A binder for this site has to cover a greasy patch without falling foul of the charges around it. The target, a DUF5655 domain-containing protein from unclassified Acidobacteriota, presents helices in which leucines and isoleucines lie among acidic side chains that are costly to bury without a partner.

Target sequence: MEIGIVRNRLTRAIAGARERTQQRRERTVTAGRAYEQFLEVVATPLARQIASSLKAEGYSFTVFTPGGGLRLANDRGRDDFIEFALDAASEPAQVVCRVSHTHGSRTLSDERPVKPHTPPDALTEEDVLAFLLDALEPWIER

The binder is a nanobody, which starts as: QVQLQESGGGLVQAGGSLRLSCAASGNPKSIRTMGWYRQAPGKEREFVAAILRAGIAFYADSVKGRFTISRDNAKNTVYLQMNSLKPEDTAVYYCASLQTGYWGQGTQVTVSS

This is the structural model for those sequences.
């Protein structure tokens, strides 16, 4: 009897899809909480230390935390900033930065992970420092 | 592909000095920010110092005033001058290219009391 086999296969496929969807939702919530802790405990304090060190060298940067986010902005640039975001769609979830740089009338931006394939709770202060110093270099070498 | 090779480690008495070197080869034009990290036994690796291609340097608080990072861009070499060494500075010191994620093999620094 072929119809009974088809119904059983469809029922199992639907149950599997629902389970995968629920697991994805749970991972997204967990990643969001880890990201908020990462911003508060690791990324924001480090960005403030970097901004302070750059000020001593004559470079003015401002740390913004709009809506619980984090942006490090070059005070002398119109749209020069590094902004943290969570990529919850990737597996594992990862922390990315939008890096924007305006030269003349042209604004160039890209988005890249702080450390590929690394969730917020696995990022170290070392990882974030390495990313931020590298991302800032084009603004300083001019 | 970047290859990093550290040298200059060794055994030194507390209060002494060492100068570490890190030579970069392979594709050295891709190297921008260079840094030094260290790892003591049983501890996590920690930041020591970094230097931008433009020569601006950053230091961990624990080494500020005692260590000086510098670079020679023509030789693609980064240096770490370590003065007033303390037993707490004992670690394997790693050179790193921050943009590319390449690390050297490490050089042992041992500071005896």
């Amino acid at each position: 009897m072929e119809i009974g086999i088809v119904r059983n296969r469809l029922t199992r496929a639907i149950a599997g899809a629902r389970e995968r969807t629920q697991q994805r939702r749970e991972r997204t919530v967990t990643a969001g909480r880890a990201y908020e802790q990462f911003l508060e405990v690791v990324a924001t304090p480090l960005a403030r230390q970097i901004a302070s060190s750059l000020k001593a060298e004559g470079y003015s940067f401002t740390v913004f935390t709009p809506g619980g986010g984090l942006r490090l902005a070059n005070d002398r640039g119109r749209d020069d900033f590094i902004e943290f975001a969570l990529d919850a769609a990737s597996e594992p979830a990862q922390v990315v930065c939008r890096v924007s740089h305006t030269h003349g009338s042209r604004t160039l931006s890209d988005e890249r992970p702080v450390k590929p394939h690394t969730p917020p709770d696995a990022l170290t202060e070392e990882d974030v420092l390495a990313f931020l110093l590298d991302a800032l270099e084009p603004w300083i070498e001019r | 592909q970047v290859q990093l090779q550290e040298s200059g480690g060794g055994l030194v008495q507390a209060g002494g000095s060492l100068r570490l070197s890190c030579a970069a080869s392979g594709n050295p034009k891709s190297i921008r920010t260079m840094g030094w990290y260290r790892q003591a036994p049983g501890k996590e690796r920690e930041f020591v110092a970094a230097i931008l291609r433009a020569g601006i340097a950053f230091y961990a608080d624990s080494v500020k005033g005692r260590f000086t990072i510098s670079r020679d861009n023509a030789k693609n070499t980064v240096y770490l001058q370590m003065n007033s060494l303390k037993p707490e500075d004992t670690a394997v010191y790693y050179c790193a290219s921050l943009q590319t994620g390449y690390w050297g093999q490490g050089t042992q620094v041992t500071v005896s009391s």

Every structure and outcome here comes from a computer model, not from measurement. Residues are numbered sequentially along each chain, without an antibody scheme. Changes are always to the binder, and each design is compared with the best so far, the incumbent.

What does T33V/L52F/R53K/A57G do? In the CDR1 loop, T33 hydrogen-bonds to target E137. In CDR2, L52 touches target E137 and I140, R53 makes a backbone hydrogen bond to target E137 and a salt bridge to E141, and A57 has no steady partner.

Prediction: The design ranks higher and becomes the incumbent. F52 reaches target L54, L133 and L136 as well as the old partners, and V33 meets target L133. Both backbone bonds to target E137 survive, and binder R32 gains a salt bridge to it, while K53 only rests against target E141. Better hydrophobic coverage may explain the gain, though no change is isolated.

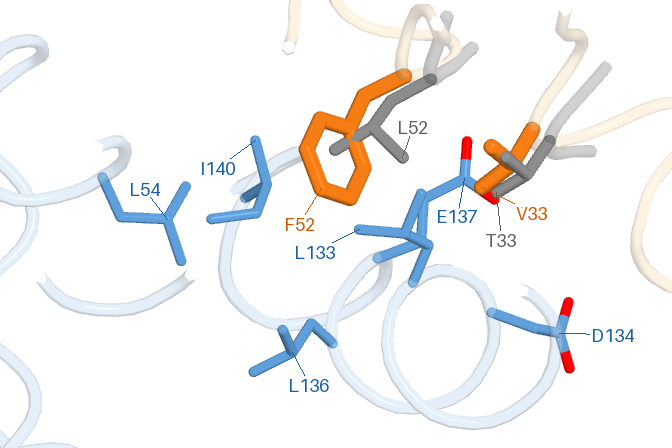
L52F and T33V, with old side chains gray, new ones orange, and target residues including L54, L133 and E137 blue. Each close-up shows one of several predicted models, with close polar atoms joined by dashes; a bond that most other predictions lack is treated as absent in the text.

How does V33I fare? V33 lies against target L133 and E137, bonding to the latter through the backbone.

Prediction: The ranking barely moves, and valine stays. I33 touches only target L133, and binder F52 loses target L54 and L136, so the extra carbon seems to buy nothing.

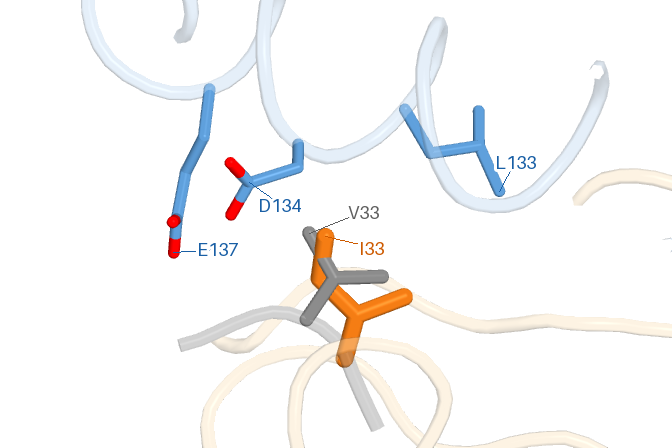
V33I beside target L133, D134 and E137.

What about F52H? The phenylalanine spans target L54, L133, L136, E137 and I140.

Prediction: Binding is far less likely, by the model, which cannot place the nanobody with confidence. Histidine's smaller, more polar ring probably suits this leucine-rich patch poorly.

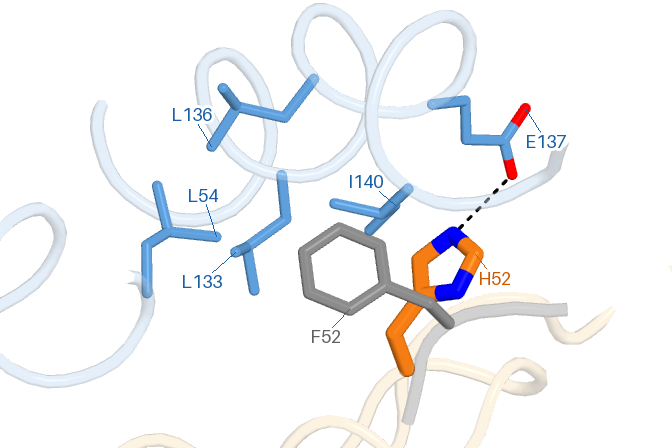
F52H among target L54, L133, L136 and I140.

What happens with A54V/I56D/F58R/Y59F, all in CDR2? A54 touches target E141; I56 meets target E57, Y59 and I140; and F58 covers target I50, S53, L129 and L133. The binder's own Y59 grazes target Q49.

Prediction: This design ranks far lower, with no reliable pose. Putting charges at two hydrophobic contacts is a plausible cause, especially with aspartate facing target E57, but the four changes cannot be separated.

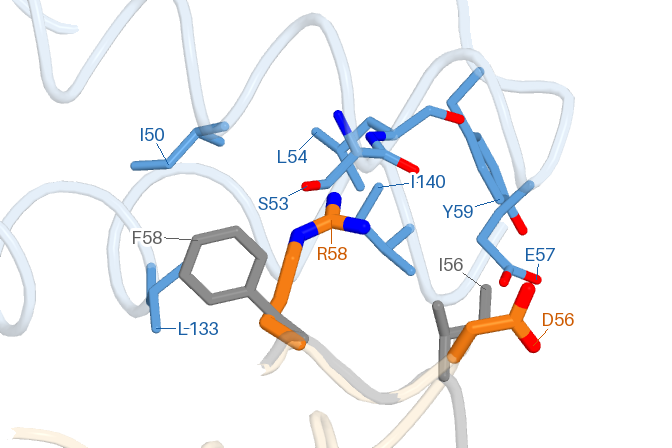
F58R and I56D laid onto the incumbent's pose, near target I50, E57, L133 and I140.

Where does R32N/F52L/I56Y/Y59L land? R32, in CDR1, forms salt bridges with target D134 and E137. F52 covers the target's leucines, I56 lies against target E57, Y59 and I140, and binder Y59 brushes target Q49.

Prediction: It falls far below the incumbent, and its placement is uncertain. Losing the ring at 52 may contribute, as may crowding at 56.

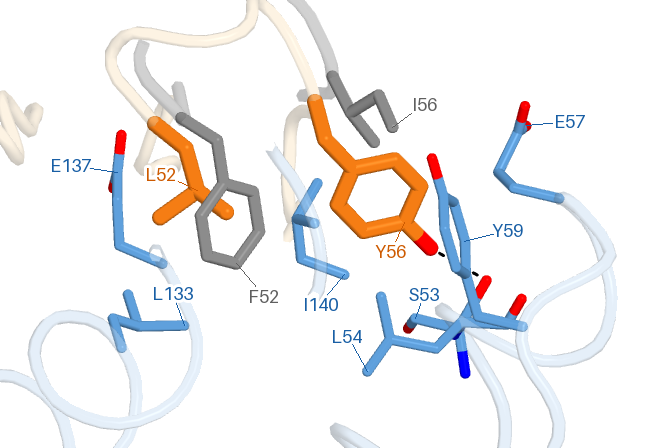
F52L and I56Y with target L54, E57, Y59 and I140.

And F52Y/K53R/I56K/L98T? F52 sits on the leucine patch, K53 contacts target E137 and E141, and I56 meets target E57, Y59 and I140. L98, in CDR3, touches target A130 and L133.

Prediction: The two designs rank about level, so the incumbent stays. The pose shifts, with Y52 hydrogen-bonding to the backbone of target L133 and K56 forming a salt bridge with target E57, while binder R32 loses its bridge to target E137 and nears the like charge of target R112. Gains and losses may cancel.

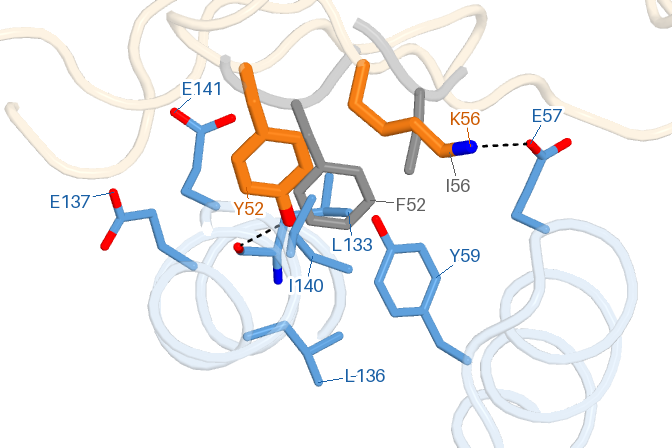
F52Y and I56K near target E57, L133 and I140.

Does T100S matter? This CDR3 threonine has no lasting contact with the target.

Prediction: The ranking is essentially unchanged, and T100 is kept. Serine makes no steady contact either, which probably explains the tie.

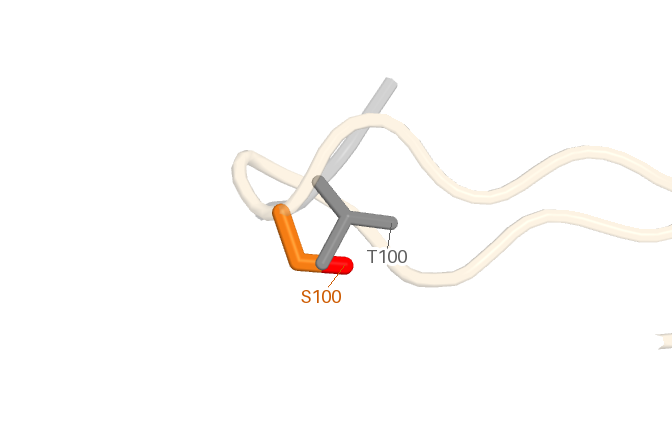
T100S, with no target residue close enough to draw.

What comes of R32H? The arginine pairs with target D134 and E137.

Prediction: By the model, this design is less likely to bind. H32 still touches target E137 but forms neither salt bridge, and binder F52 and L98 lose target L54 and L133, respectively. A ring here may disturb nearby packing without replacing what arginine offers.

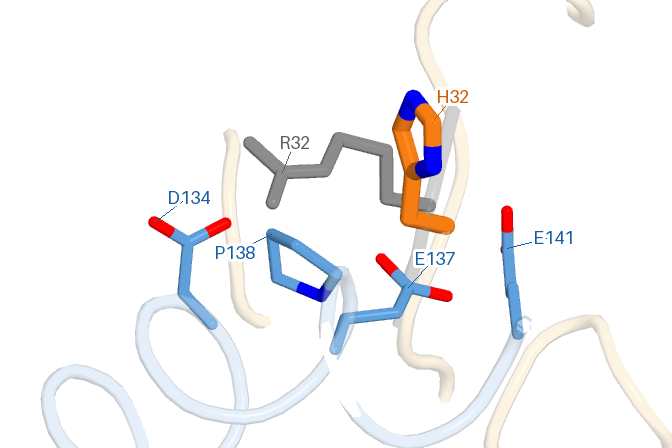
R32H beside target D134, E137 and P138.

How does R32M/F52R/A54L/Y59K compare? R32 bridges to target D134 and E137, F52 covers the leucines, A54 touches target E141, and binder Y59 just reaches target Q49.

Prediction: It ranks far lower, and the model settles on no trustworthy complex. A charged arginine on the leucine patch is a reasonable suspect, although the other changes could share the blame.

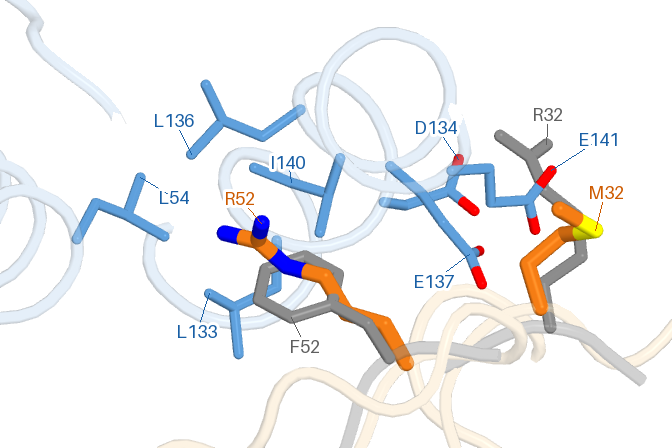
F52R and R32M laid onto the incumbent's pose, with target L54, L133, D134 and E137.

What does V33F bring? The valine sits against target L133 and E137.

Prediction: The design ranks lower and has no dependable pose. Since isoleucine is tolerated, a phenyl ring may simply exceed the available room.

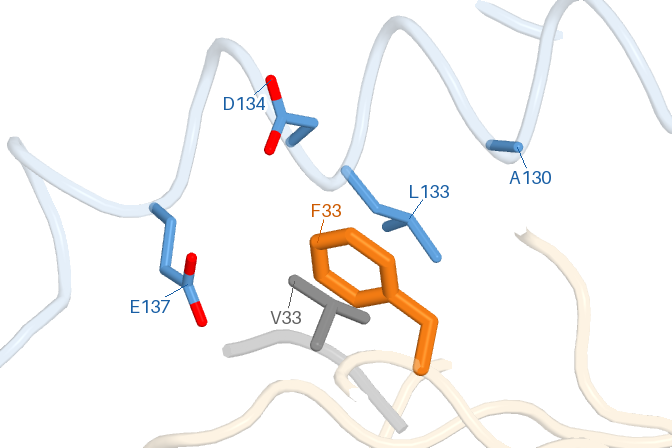
V33F near target A130, L133 and E137.

How about R32Y? Again the change replaces the partner of target D134 and E137.

Prediction: The model finds binding less likely and leaves the geometry unresolved. Together with histidine, this suggests that rings fit poorly at this acidic edge.

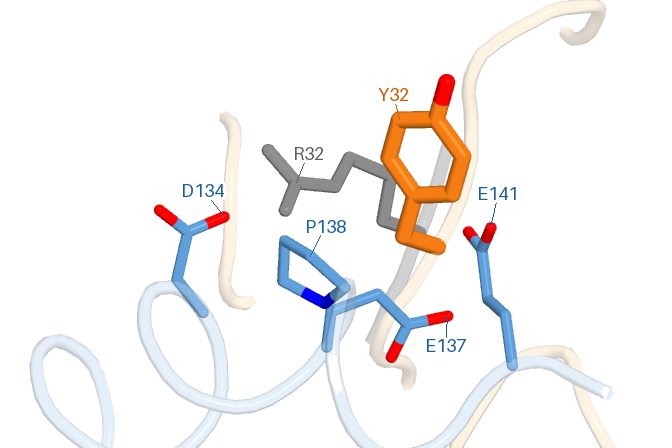
R32Y with target D134, E137 and P138.

What follows from F58I? The phenylalanine lies across target I50, S53, L129 and L133.

Prediction: Isoleucine ranks higher and is carried forward. I58 keeps target I50 and S53, gives up L129 and L133, and picks up target L54, which binder F52 releases. The smaller, branched side chain may fit more neatly against this helix.

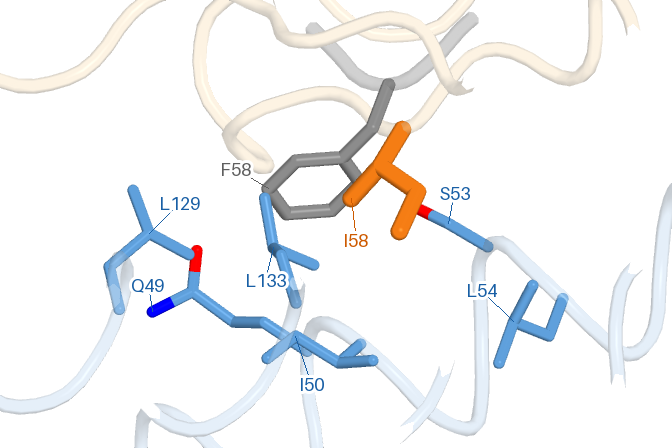
F58I among target I50, S53, L54, L129 and L133.

And I56V, nearby in CDR2? The isoleucine contacts target E57, Y59 and I140.

Prediction: More likely to bind, by the model, this becomes the incumbent. V56 keeps the same partners, while binder framework residue D61 gains a backbone hydrogen bond to target Q49. Trimming a carbon may let the nanobody settle differently, though the local contacts do not explain the gain.

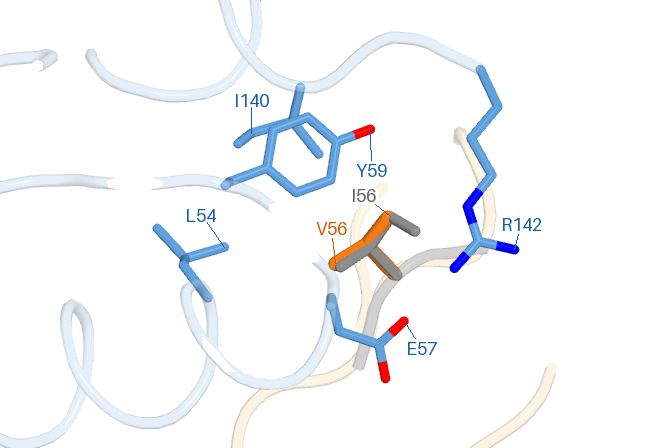
I56V beside target E57, Y59 and I140.

What does L98T do alone? In the incumbent, L98 rests on target A130.

Prediction: It makes no clear difference, and leucine stays. T98 also touches target A130, so that contact apparently does not need a large hydrophobic side chain.

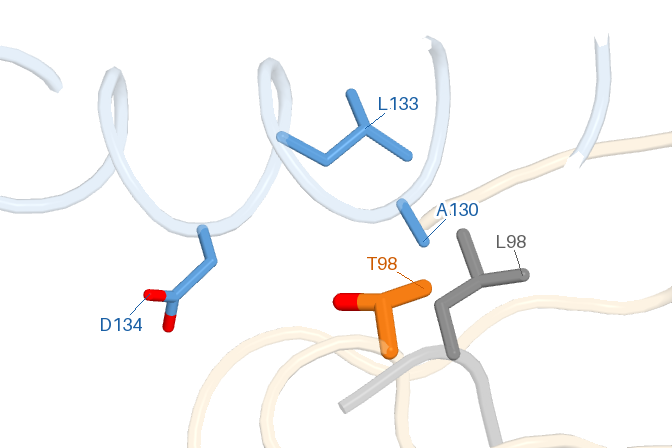
L98T near target A130, L133 and D134.

Where does R32G rank? At this stage, R32 lies against target E137 and forms a salt bridge with it.

Prediction: It comes out about even, and R32 is retained. Glycine hardly reaches target E137, but binder F52 regains target L54 and binder K53 its backbone bond to target E137. The charge thus seems dispensable in this background, and the earlier rings may have suffered from their shape.

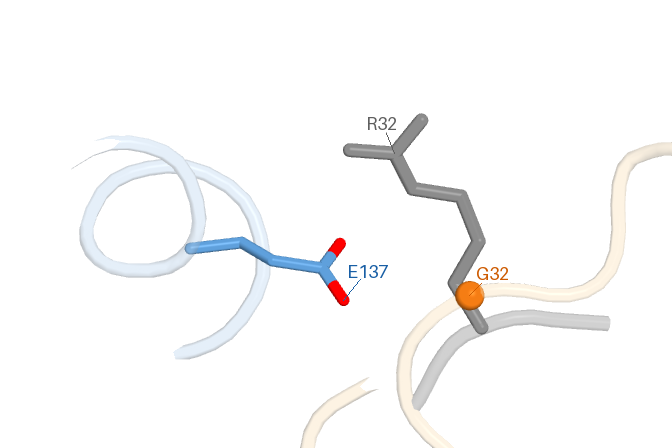
R32G beside target E137.

What is the effect of V33G? The valine now touches just target L133.

Prediction: Glycine ranks higher and joins the incumbent. G33 only skims target L133, and binder R32 loses target E137. However, binder Y37 gains a hydrogen bond to target E125, binder A50 meets target L129, and F52 recovers target L54. Removing the side chain probably lets the surrounding surface seat more closely.

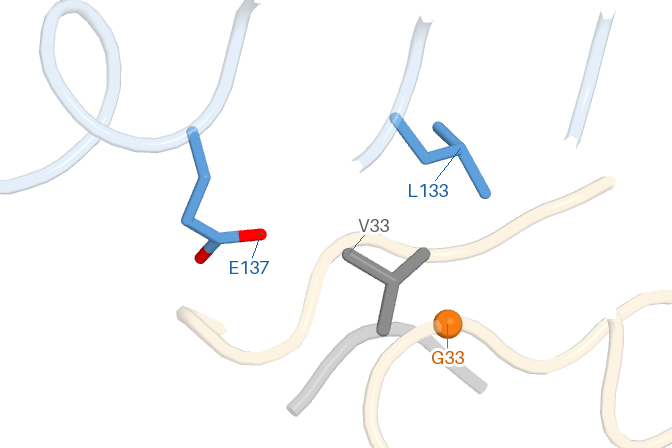
V33G with target L133 and E137.

How does Y59R fare? Binder Y59 now makes a backbone hydrogen bond to target S53.

Prediction: The ranking holds steady, and tyrosine stays. R59 makes the same bond, which presumably depends little on the side chain.

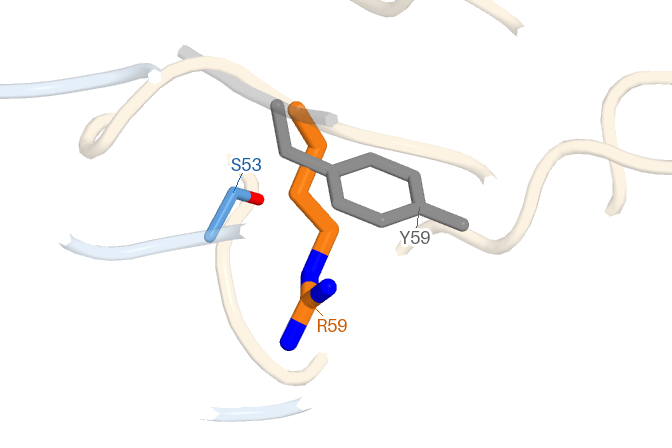
Binder Y59R beside target S53.

What about I51D? This CDR2 isoleucine makes only glancing contact with target L133.

Prediction: The design ranks far lower. D51 has no steady target partner, binder Y37 loses target E125 and L129, and binder A50 also loses target L129. This position usually faces a nanobody's core, so a charge may distort the support beneath CDR2.

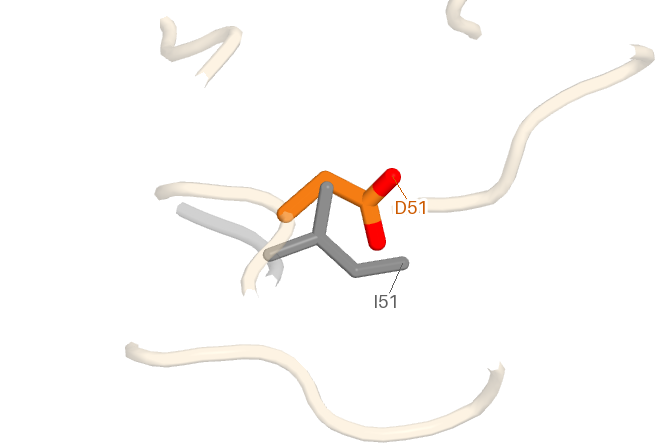
I51D, with no target residue near enough to show.

The best design overall is the incumbent produced by V33G. It carries T33G/L52F/R53K/I56V/A57G/F58I relative to the start, ranks far higher than that design, and has a confidently predicted interface.

Final sequence: QVQLQESGGGLVQAGGSLRLSCAASGNPKSIRGMGWYRQAPGKEREFVAAIFKAGVGIYADSVKGRFTISRDNAKNTVYLQMNSLKPEDTAVYYCASLQTGYWGQGTQVTVSS

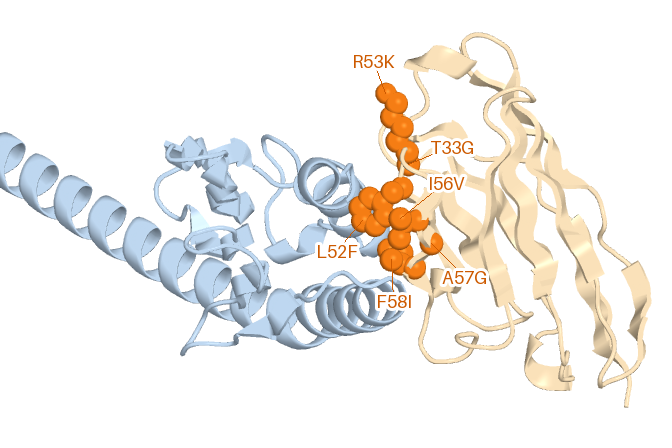
The final complex, with the target pale blue, the binder pale orange, and side chains that differ from the start as orange spheres.

The predictions favor a binder that covers this target's hydrophobic patch with CDR2. That means phenylalanine at 52 over target L54, L133, L136 and I140, with tyrosine tolerated in one combination. Compact, branched side chains suit its neighbors: valine at 56 against target E57, Y59 and I140, and isoleucine at 58 against target I50, S53 and L54. Glycine does best at 33, and isoleucine is worth keeping at 51.

Around that center, binder Y37, R45 and Q99 make polar contacts with target E125, E126 and D134, respectively, and binder F47 covers target L46 and L129, though none of these positions is varied. The binder's backbone at 53 and 54 bonds to target E137. Arginine at 32 can pair with the acidic rim but appears optional, and binder positions 59, 98 and 100 accept the single changes tried. The predictions argue against rings at 32 or 33, histidine at 52 and aspartate at 51, and, less certainly, against combinations that put arginine at 52 or 58 or aspartate at 56.